# A minibinder against RidA, side chain by side chain

A tryptophan stood out at this site, its broad indole ring lying near a helix face of leucines and alanines, with aspartates around the rim. It belonged to our target, the enamine deaminase RidA from Actinomycetota, which clears reactive enamine intermediates.

The target sequence was: MSRESVDAPGCGHATPIPAASRIGPLLASSVVAPYDVGTREVPADAGEQVANVFRRAGLILAAADAGWADVLRITFFTTGPATRDAIDRVWTEHFPDPESRPARHTQLVTLPAGMEVQCEFLAVLPA

The 65-residue minibinder started as: GLSAREELEELLRRLPKYRRRVEALIDSGYISEEIYAKVFRKYVKDPDEAEALIEALRRYFEERQ

Structure prediction before any mutation:
Amino acid sequence: MSRESVDAPGCGHATPIPAASRIGPLLASSVVAPYDVGTREVPADAGEQVANVFRRAGLILAAADAGWADVLRITFFTTGPATRDAIDRVWTEHFPDPESRPARHTQLVTLPAGMEVQCEFLAVLPA
Amino acid sequence: GLSAREELEELLRRLPKYRRRVEALIDSGYISEEIYAKVFRKYVKDPDEAEALIEALRRYFEERQ
């Protein structure tokens, strides 16, 4: 199986990395930043940043012909614990069945100025 | 007539291979037509299907506003 770069319009990076990379059924995103889609503007509100991270992840999934049901794991990178409530709200909207949720991990990190959240995800597409 | 959601669902019944792609977008919240149109034009091989999906999504998101 060959590795393919996934380009997701509106989710480009300034560095030479793709929005995601895929080998067969395995899809791994690069960093998913909280920009307003199609821009490099970071909203001040942490809740909107979380919504943006999920919007951009959805664009990457769509570009890869994947869905939210294919997501195996999401790792969040946050600057503080206050963002957790916003993540939980959007998380439960996307994954309402407690018997069928991705694995989740949150790391406390330093992010570029203005950013309070980023994520990355792994997905497994059906054969 | 049918609501935008019902029209989208009817289209997806005819074109089920796009259901995952469409659900990824609509479950992610509002995204502007400029952006999701680029995704569909890039990755949907049949241009008539791409334009039908874009139109159905445009109506879906307008109805939710």

Every structure and binding effect I describe was predicted by computation, not measured.

The binder met the target with its second and third helices and the loop between them. Each variant was built on, and compared with, the best design so far, which I call the working design.

## The hydrophobic centre

We began with Y18H+V39I, and binding-wise the variant was predicted to be improved. In the binder's third helix, Ile39 kept valine's contacts with target Pro9 and Ala62 and, being a carbon larger, also reached target Leu59. Binder position 18, in the second helix, made no steady contact before or after. Fuller packing was a plausible reason, although the changes were never separated. Both were carried forward.

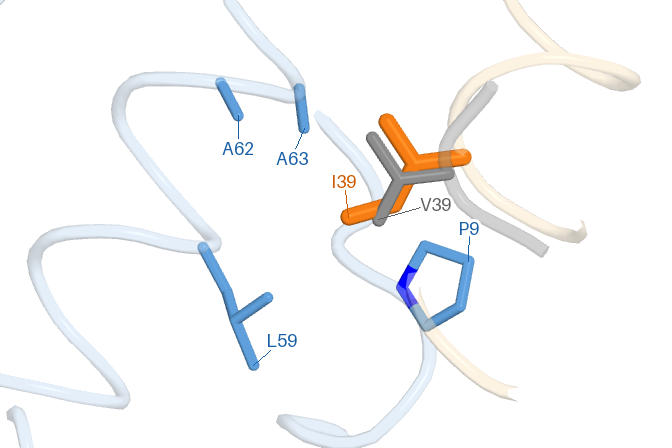
V39I is shown with the old side chain gray, the new one orange, and target Pro9, Leu59, Ala62 and Ala63 blue. Throughout, dashed lines are the polar contacts of just the one model drawn; the text goes by what most predictions agree on, which may be fewer bonds.

With L25Q, the modelled complex was likely looser than with the working design. Leu25, in the binder's second helix, had rested against target Leu59, whereas glutamine only grazed that residue and Ala62. A polar amide probably suited this greasy patch poorly, and leucine stayed.

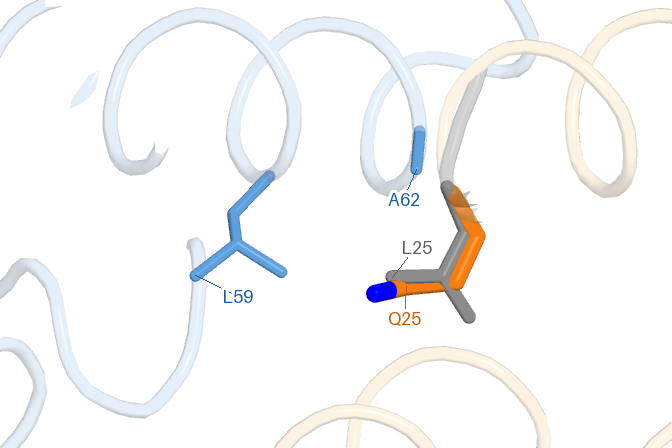
L25Q is shown beside target Leu59 and Ala62.

Given I39Y, the variant was expected to fall far short of the working design in binding. Binder Ile39 had nestled among target Pro9, Leu59 and Ala62, but with tyrosine the binder could not be placed reliably. Presumably the space accepted an extra carbon but not a whole ring.

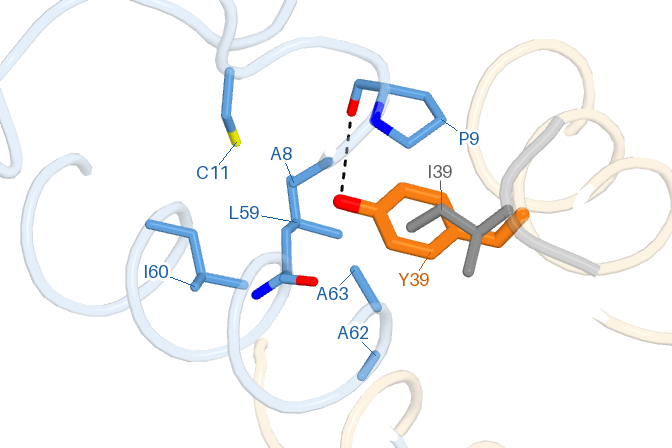
I39Y is shown among target residues including Pro9, Leu59 and Ala62.

Once A24R was in place, the binder was predicted to bind far more loosely. Its small Ala24, in the second helix, had sat against target Leu61 and Ala62. Arginine gave no dependable arrangement, perhaps because a long, charged side chain had no room where the helices met.

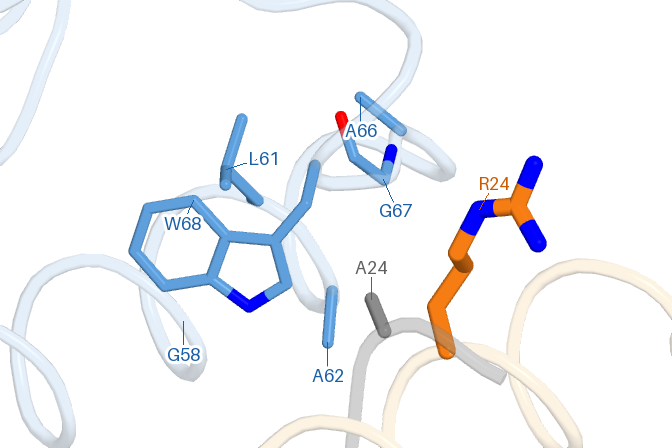
A24R is shown near target Leu61, Ala62 and Trp68.

## Along the helices, from the aspartates to the tryptophan

Carrying D27M+Y43K, the binder was about unchanged in predicted binding, so neither change was kept. In its second helix, Met27 traded a backbone hydrogen bond to target His94 for packing against that residue and Trp68. In its third, Lys43 still touched target Ala63 but lost tyrosine's hydrogen bond to the backbone of target Asp7. A gain and a loss may have cancelled.

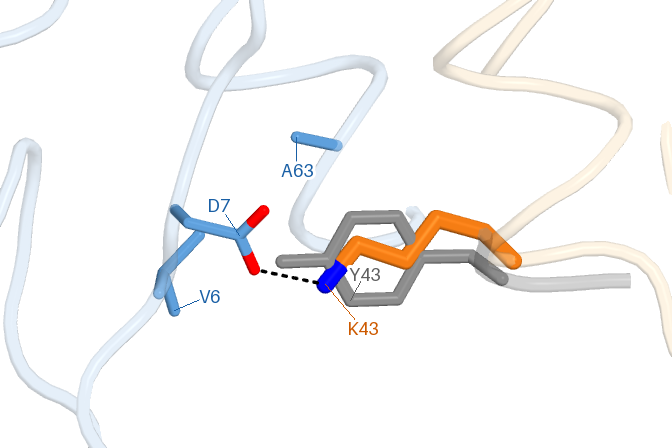
Y43K is shown with target Val6, Asp7 and Ala63.

In computed binding, the R21K+K42H variant was severely impaired. Binder Arg21, in the second helix, had made a salt bridge to target Asp65 and a hydrogen bond to the backbone of target Ala62. Binder Lys42, in the third, had paired with target Asp7. No trustworthy complex emerged. Lysine lacks arginine's broad bonding head and histidine is mostly neutral, so either change could have contributed.

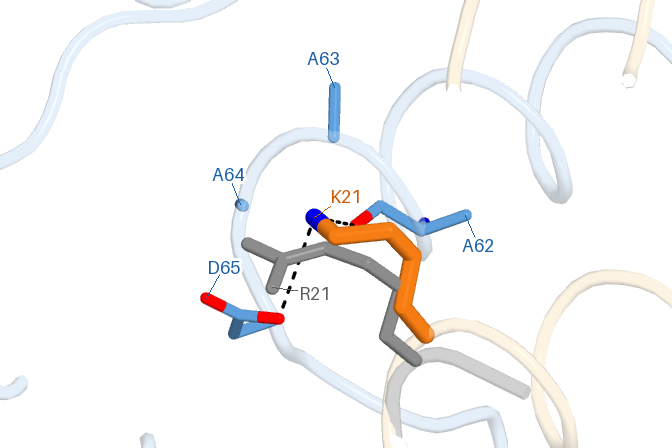
R21K is shown beside target Ala62 through Asp65.

The complex bearing A24L+L25F was predicted to be much looser than with the working design. These binder neighbours had covered target Leu59, Leu61 and Ala62, and enlarging both left the binder's position uncertain. Both replacements were hydrophobic, so I suspected crowding, without knowing which was responsible.

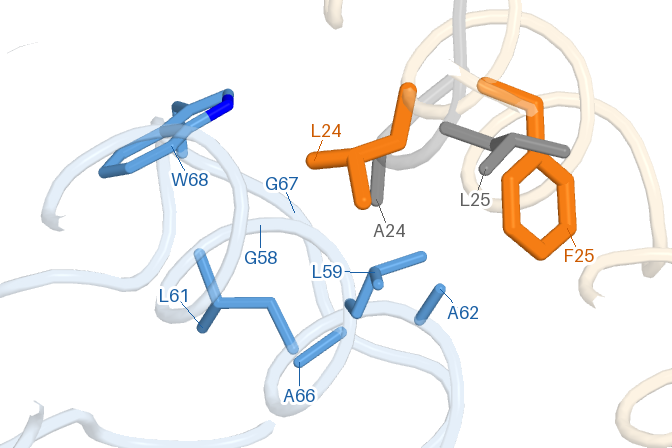
A24L+L25F is shown against target Gly58, Leu59, Leu61 and Ala62.

Given D27M alone, the variant was expected to surpass the working design in binding, and it took over that role. Binder Met27 again lay against target Trp68 and His94, where a flexible, sulfur-bearing chain probably suited the rings better than a carboxylate. This also implied that Y43K had offset the benefit earlier.

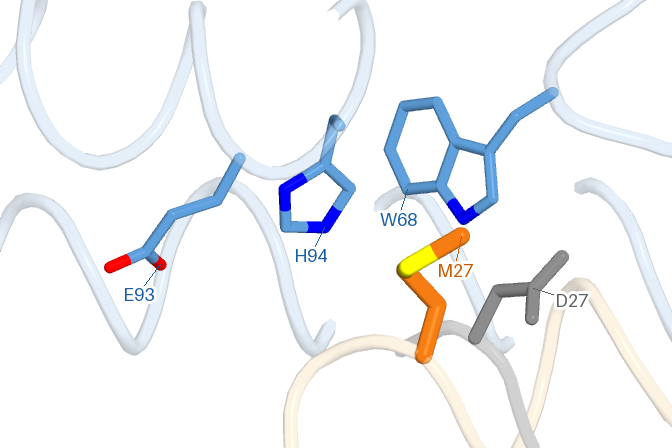
D27M is shown with target Trp68, Glu93 and His94.

## The loop and the arginine edge

Once R21M+S28V was introduced, modelled binding became far weaker. Ser28, in the binder's loop, had fitted against target Phe54 and Arg55, hydrogen bonding to target His94 and, through its backbone, to Arg55. No reliable placement was found. Valine lacks serine's hydroxyl, and methionine cannot form a salt bridge with target Asp65, so both changes were suspects.

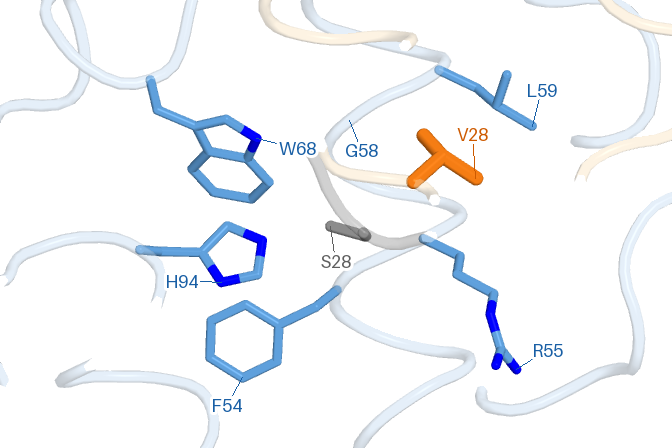
S28V is shown near target Phe54, Arg55, Trp68 and His94.

Carrying K17Y+R20P, the binder was greatly impaired in predicted binding. Its position 17 only brushed target Asp65 either way. Its Arg20, however, had formed a salt bridge with target Asp70 and leaned on Pro126, and proline did neither. Proline may also have distorted the second helix, since binder Ala24 lost its backbone hydrogen bond to target Trp68.

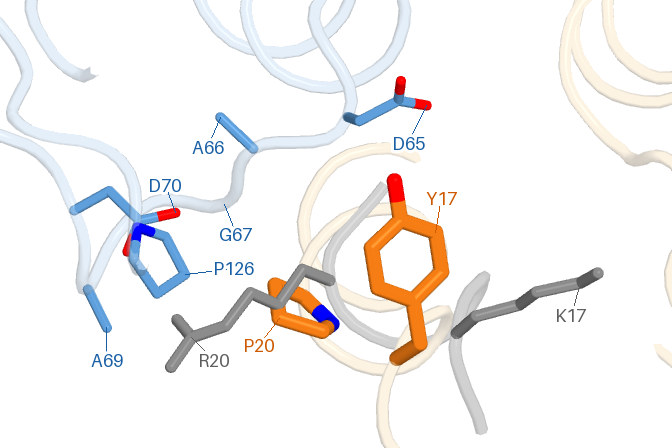
K17Y+R20P is shown with target Asp65, Asp70 and Pro126.

Binding-wise, the I31V+K38E variant was computed to be improved, and it became the working design. In the binder's loop, Val31 kept its contact with target Leu59 and added Arg55. In the third helix, binder Glu38 lay against target Pro9 as lysine had. Binder Tyr30 gained a backbone hydrogen bond to target Arg55, and binder Ile35 reached target Pro9. The smaller valine may have let the loop settle, but the charge reversal could also have helped.

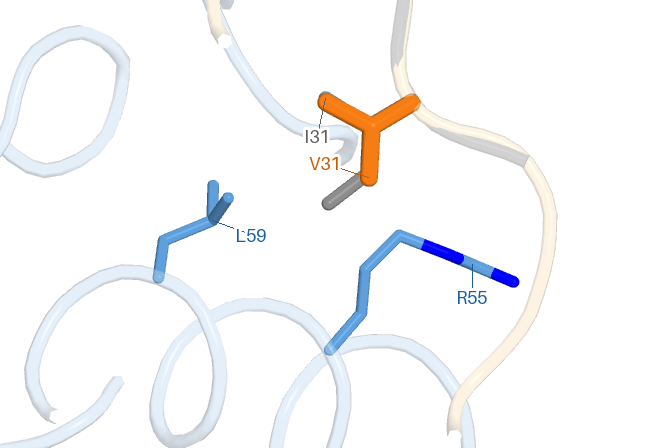
I31V is shown beside target Arg55 and Leu59.

With R21M+Y43K, the predicted complex was likely looser than with the working design. Binder Met21 still touched target Ala62 but lost the salt bridge to Asp65, while binder Lys43 let go of target Asp7. Central contacts with target Leu59 and Leu61 also slipped, suggesting that the edges helped seat the middle.

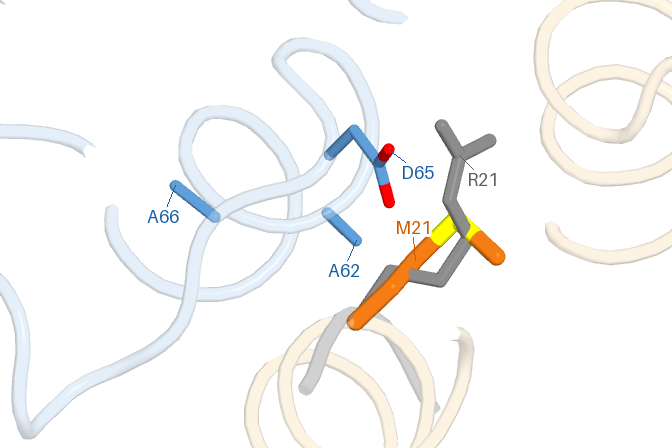
R21M is shown with target Ala62, Asp65 and Ala66.

Given S28V+Y43K, binding was expected to fall far below that of the working design. Binder Val28 lay against target Arg55, Gly58 and Leu59, without serine's hydrogen bonds or its contact with target Phe54. Binder Lys43 again lost target Asp7. The new hydrophobic contacts apparently could not repay the combined losses.

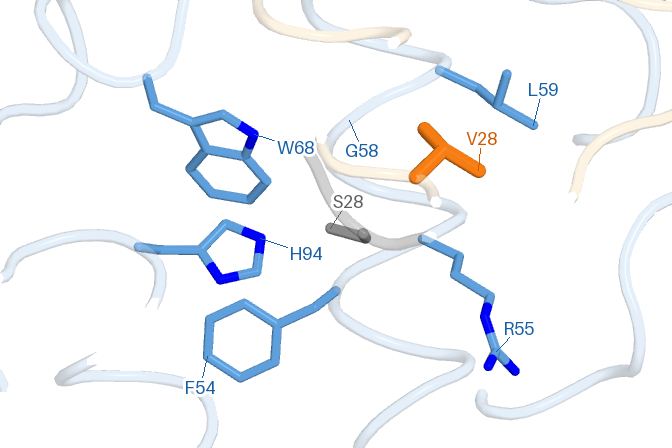
S28V is shown among target Phe54, Arg55, Gly58, Leu59 and His94.

When R21M+S28V was repeated on the updated working design, the binder was again predicted to hold far more loosely. It found no convincing position, so the newer background seemingly could not make up for the missing side-chain bonds to target Asp65 and His94.

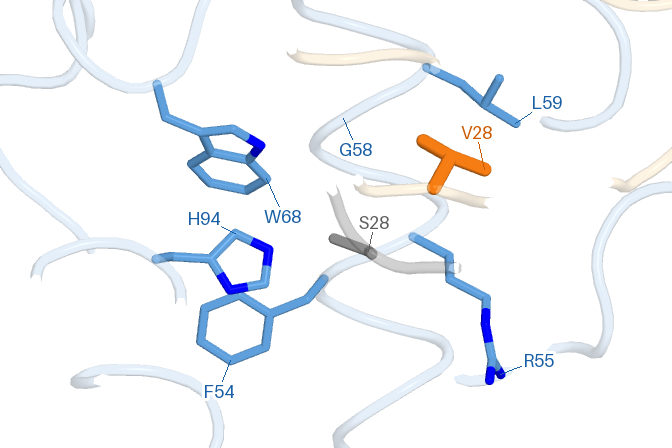
S28V is shown beside target Phe54, Arg55 and His94.

Carrying R21M+D48E, the binder was badly impaired in modelled binding, and its placement was unresolved. Its Asp48, in the fourth helix, had made no steady target contact. Losing the salt bridge to target Asp65 therefore seemed the likelier cause, though this pair could not establish it.

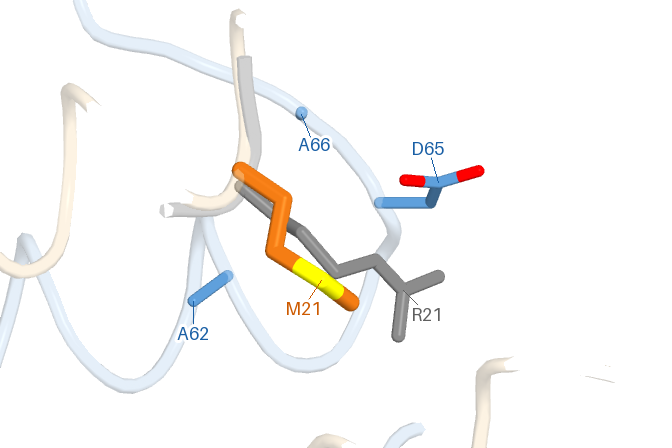
R21M is shown near target Ala62, Asp65 and Ala66.

As for binding, the R21M+Y30D variant was predicted to be impaired. Binder Met21 touched target Ala62 and Asp65 without pairing charges. In the binder's loop, Asp30 hardly reached target Arg55 and lost the backbone hydrogen bond to it, despite their opposite charges. A new hydrogen bond from binder His18 to target Asp65 was apparently not enough to compensate.

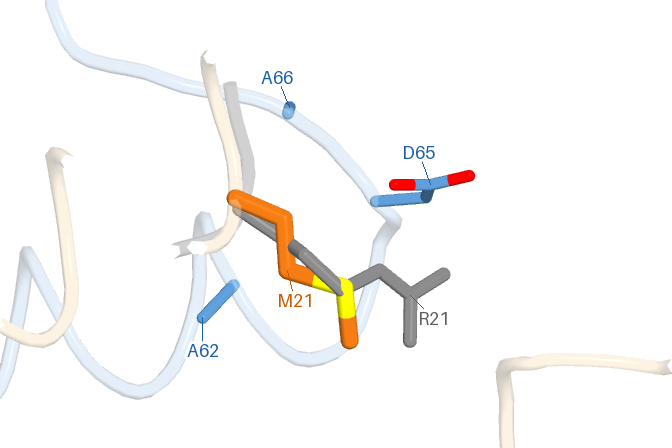
R21M is shown alongside target Ala62, Asp65 and Ala66.

## The polar rim and the leucine patch

The complex bearing K17F+Y43H was modelled as much looser than with the working design. Binder position 17 remained marginal to the interface. Binder His43 hydrogen bonded to the target backbone at Asp7 and Ala63, but lost tyrosine's packing against Asp7. Binder Ala24 and Leu25 also lost target Leu61 and Leu59, respectively. These contacts did not reveal which change caused so large a drop.

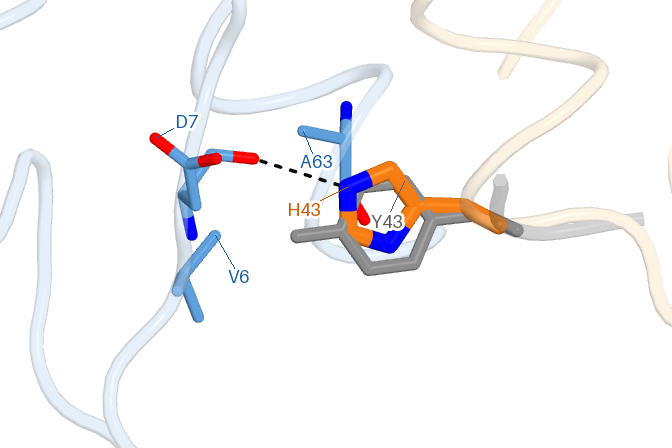
Y43H is shown with target Val6, Asp7 and Ala63.

Given L25V+K42I, the variant was expected to trail the working design in binding by a wide margin. Binder Leu25 had covered target Leu59 and Ala62, while valine only skimmed the latter. Binder Ile42 gave up the salt bridge to target Asp7. Shorter reach and lost charge could each have mattered.

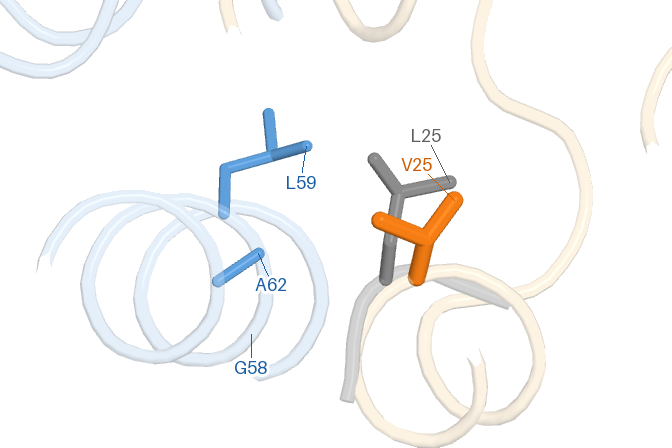
L25V is shown beside target Gly58, Leu59 and Ala62.

Once R21M was made alone, the binder was predicted to bind far more loosely, and it could not be positioned with confidence. This isolated the cost of replacing binder Arg21, probably through loss of its pairing with target Asp65. The contacts did not clearly explain why the same change had fared less badly alongside Y43K or Y30D.

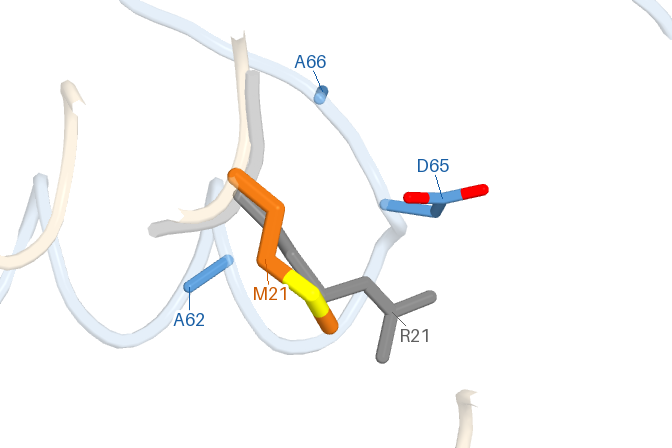
R21M is shown against target Ala62, Asp65 and Ala66.

## The interface as a whole

The best design carried Y18H+D27M+I31V+K38E+V39I. Its predicted binding was far better than at the start, and its interface was modelled with confidence.

Its sequence was: GLSAREELEELLRRLPKHRRRVEALIMSGYVSEEIYAEIFRKYVKDPDEAEALIEALRRYFEERQ

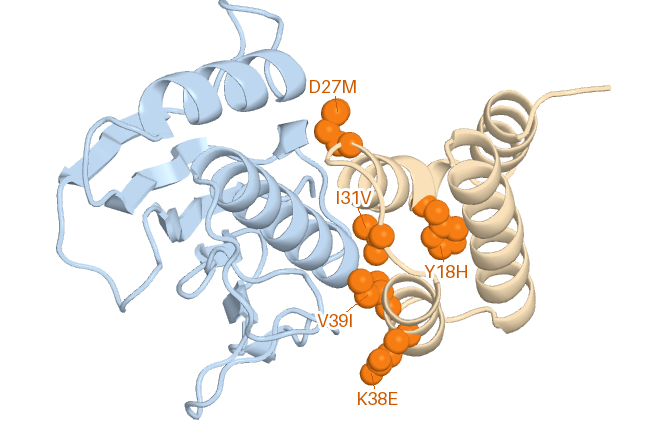
The whole final complex is shown with the target pale blue, the binder pale orange, and side chains that differ from the start as orange spheres.

So what did this target want? At the centre, the predictions favored closely fitted aliphatic side chains: binder Ala24, Leu25 and Ile39 against the surface formed by target Pro9, Leu59, Leu61 and Ala62. Beside target Trp68 and His94 they favored binder Met27, the only gain traced to a single change. In the binder's loop they favored keeping the small, hydrogen-bonding Ser28. Binder Val31 and Glu38 were supported only as a pair, as were His18 and Ile39.

Around the rim, the predictions favored positive charges facing the target's aspartates, most clearly binder Arg21 at target Asp65. Paired changes also argued for keeping binder Arg20 at target Asp70, and binder Lys42 and the aromatic Tyr43 at target Asp7. On the binder, the predictions discouraged bulk at position 24, a polar or shorter side chain at 25, tyrosine at 39, proline within the second helix, and trading the rim's salt bridges for hydrophobic contact.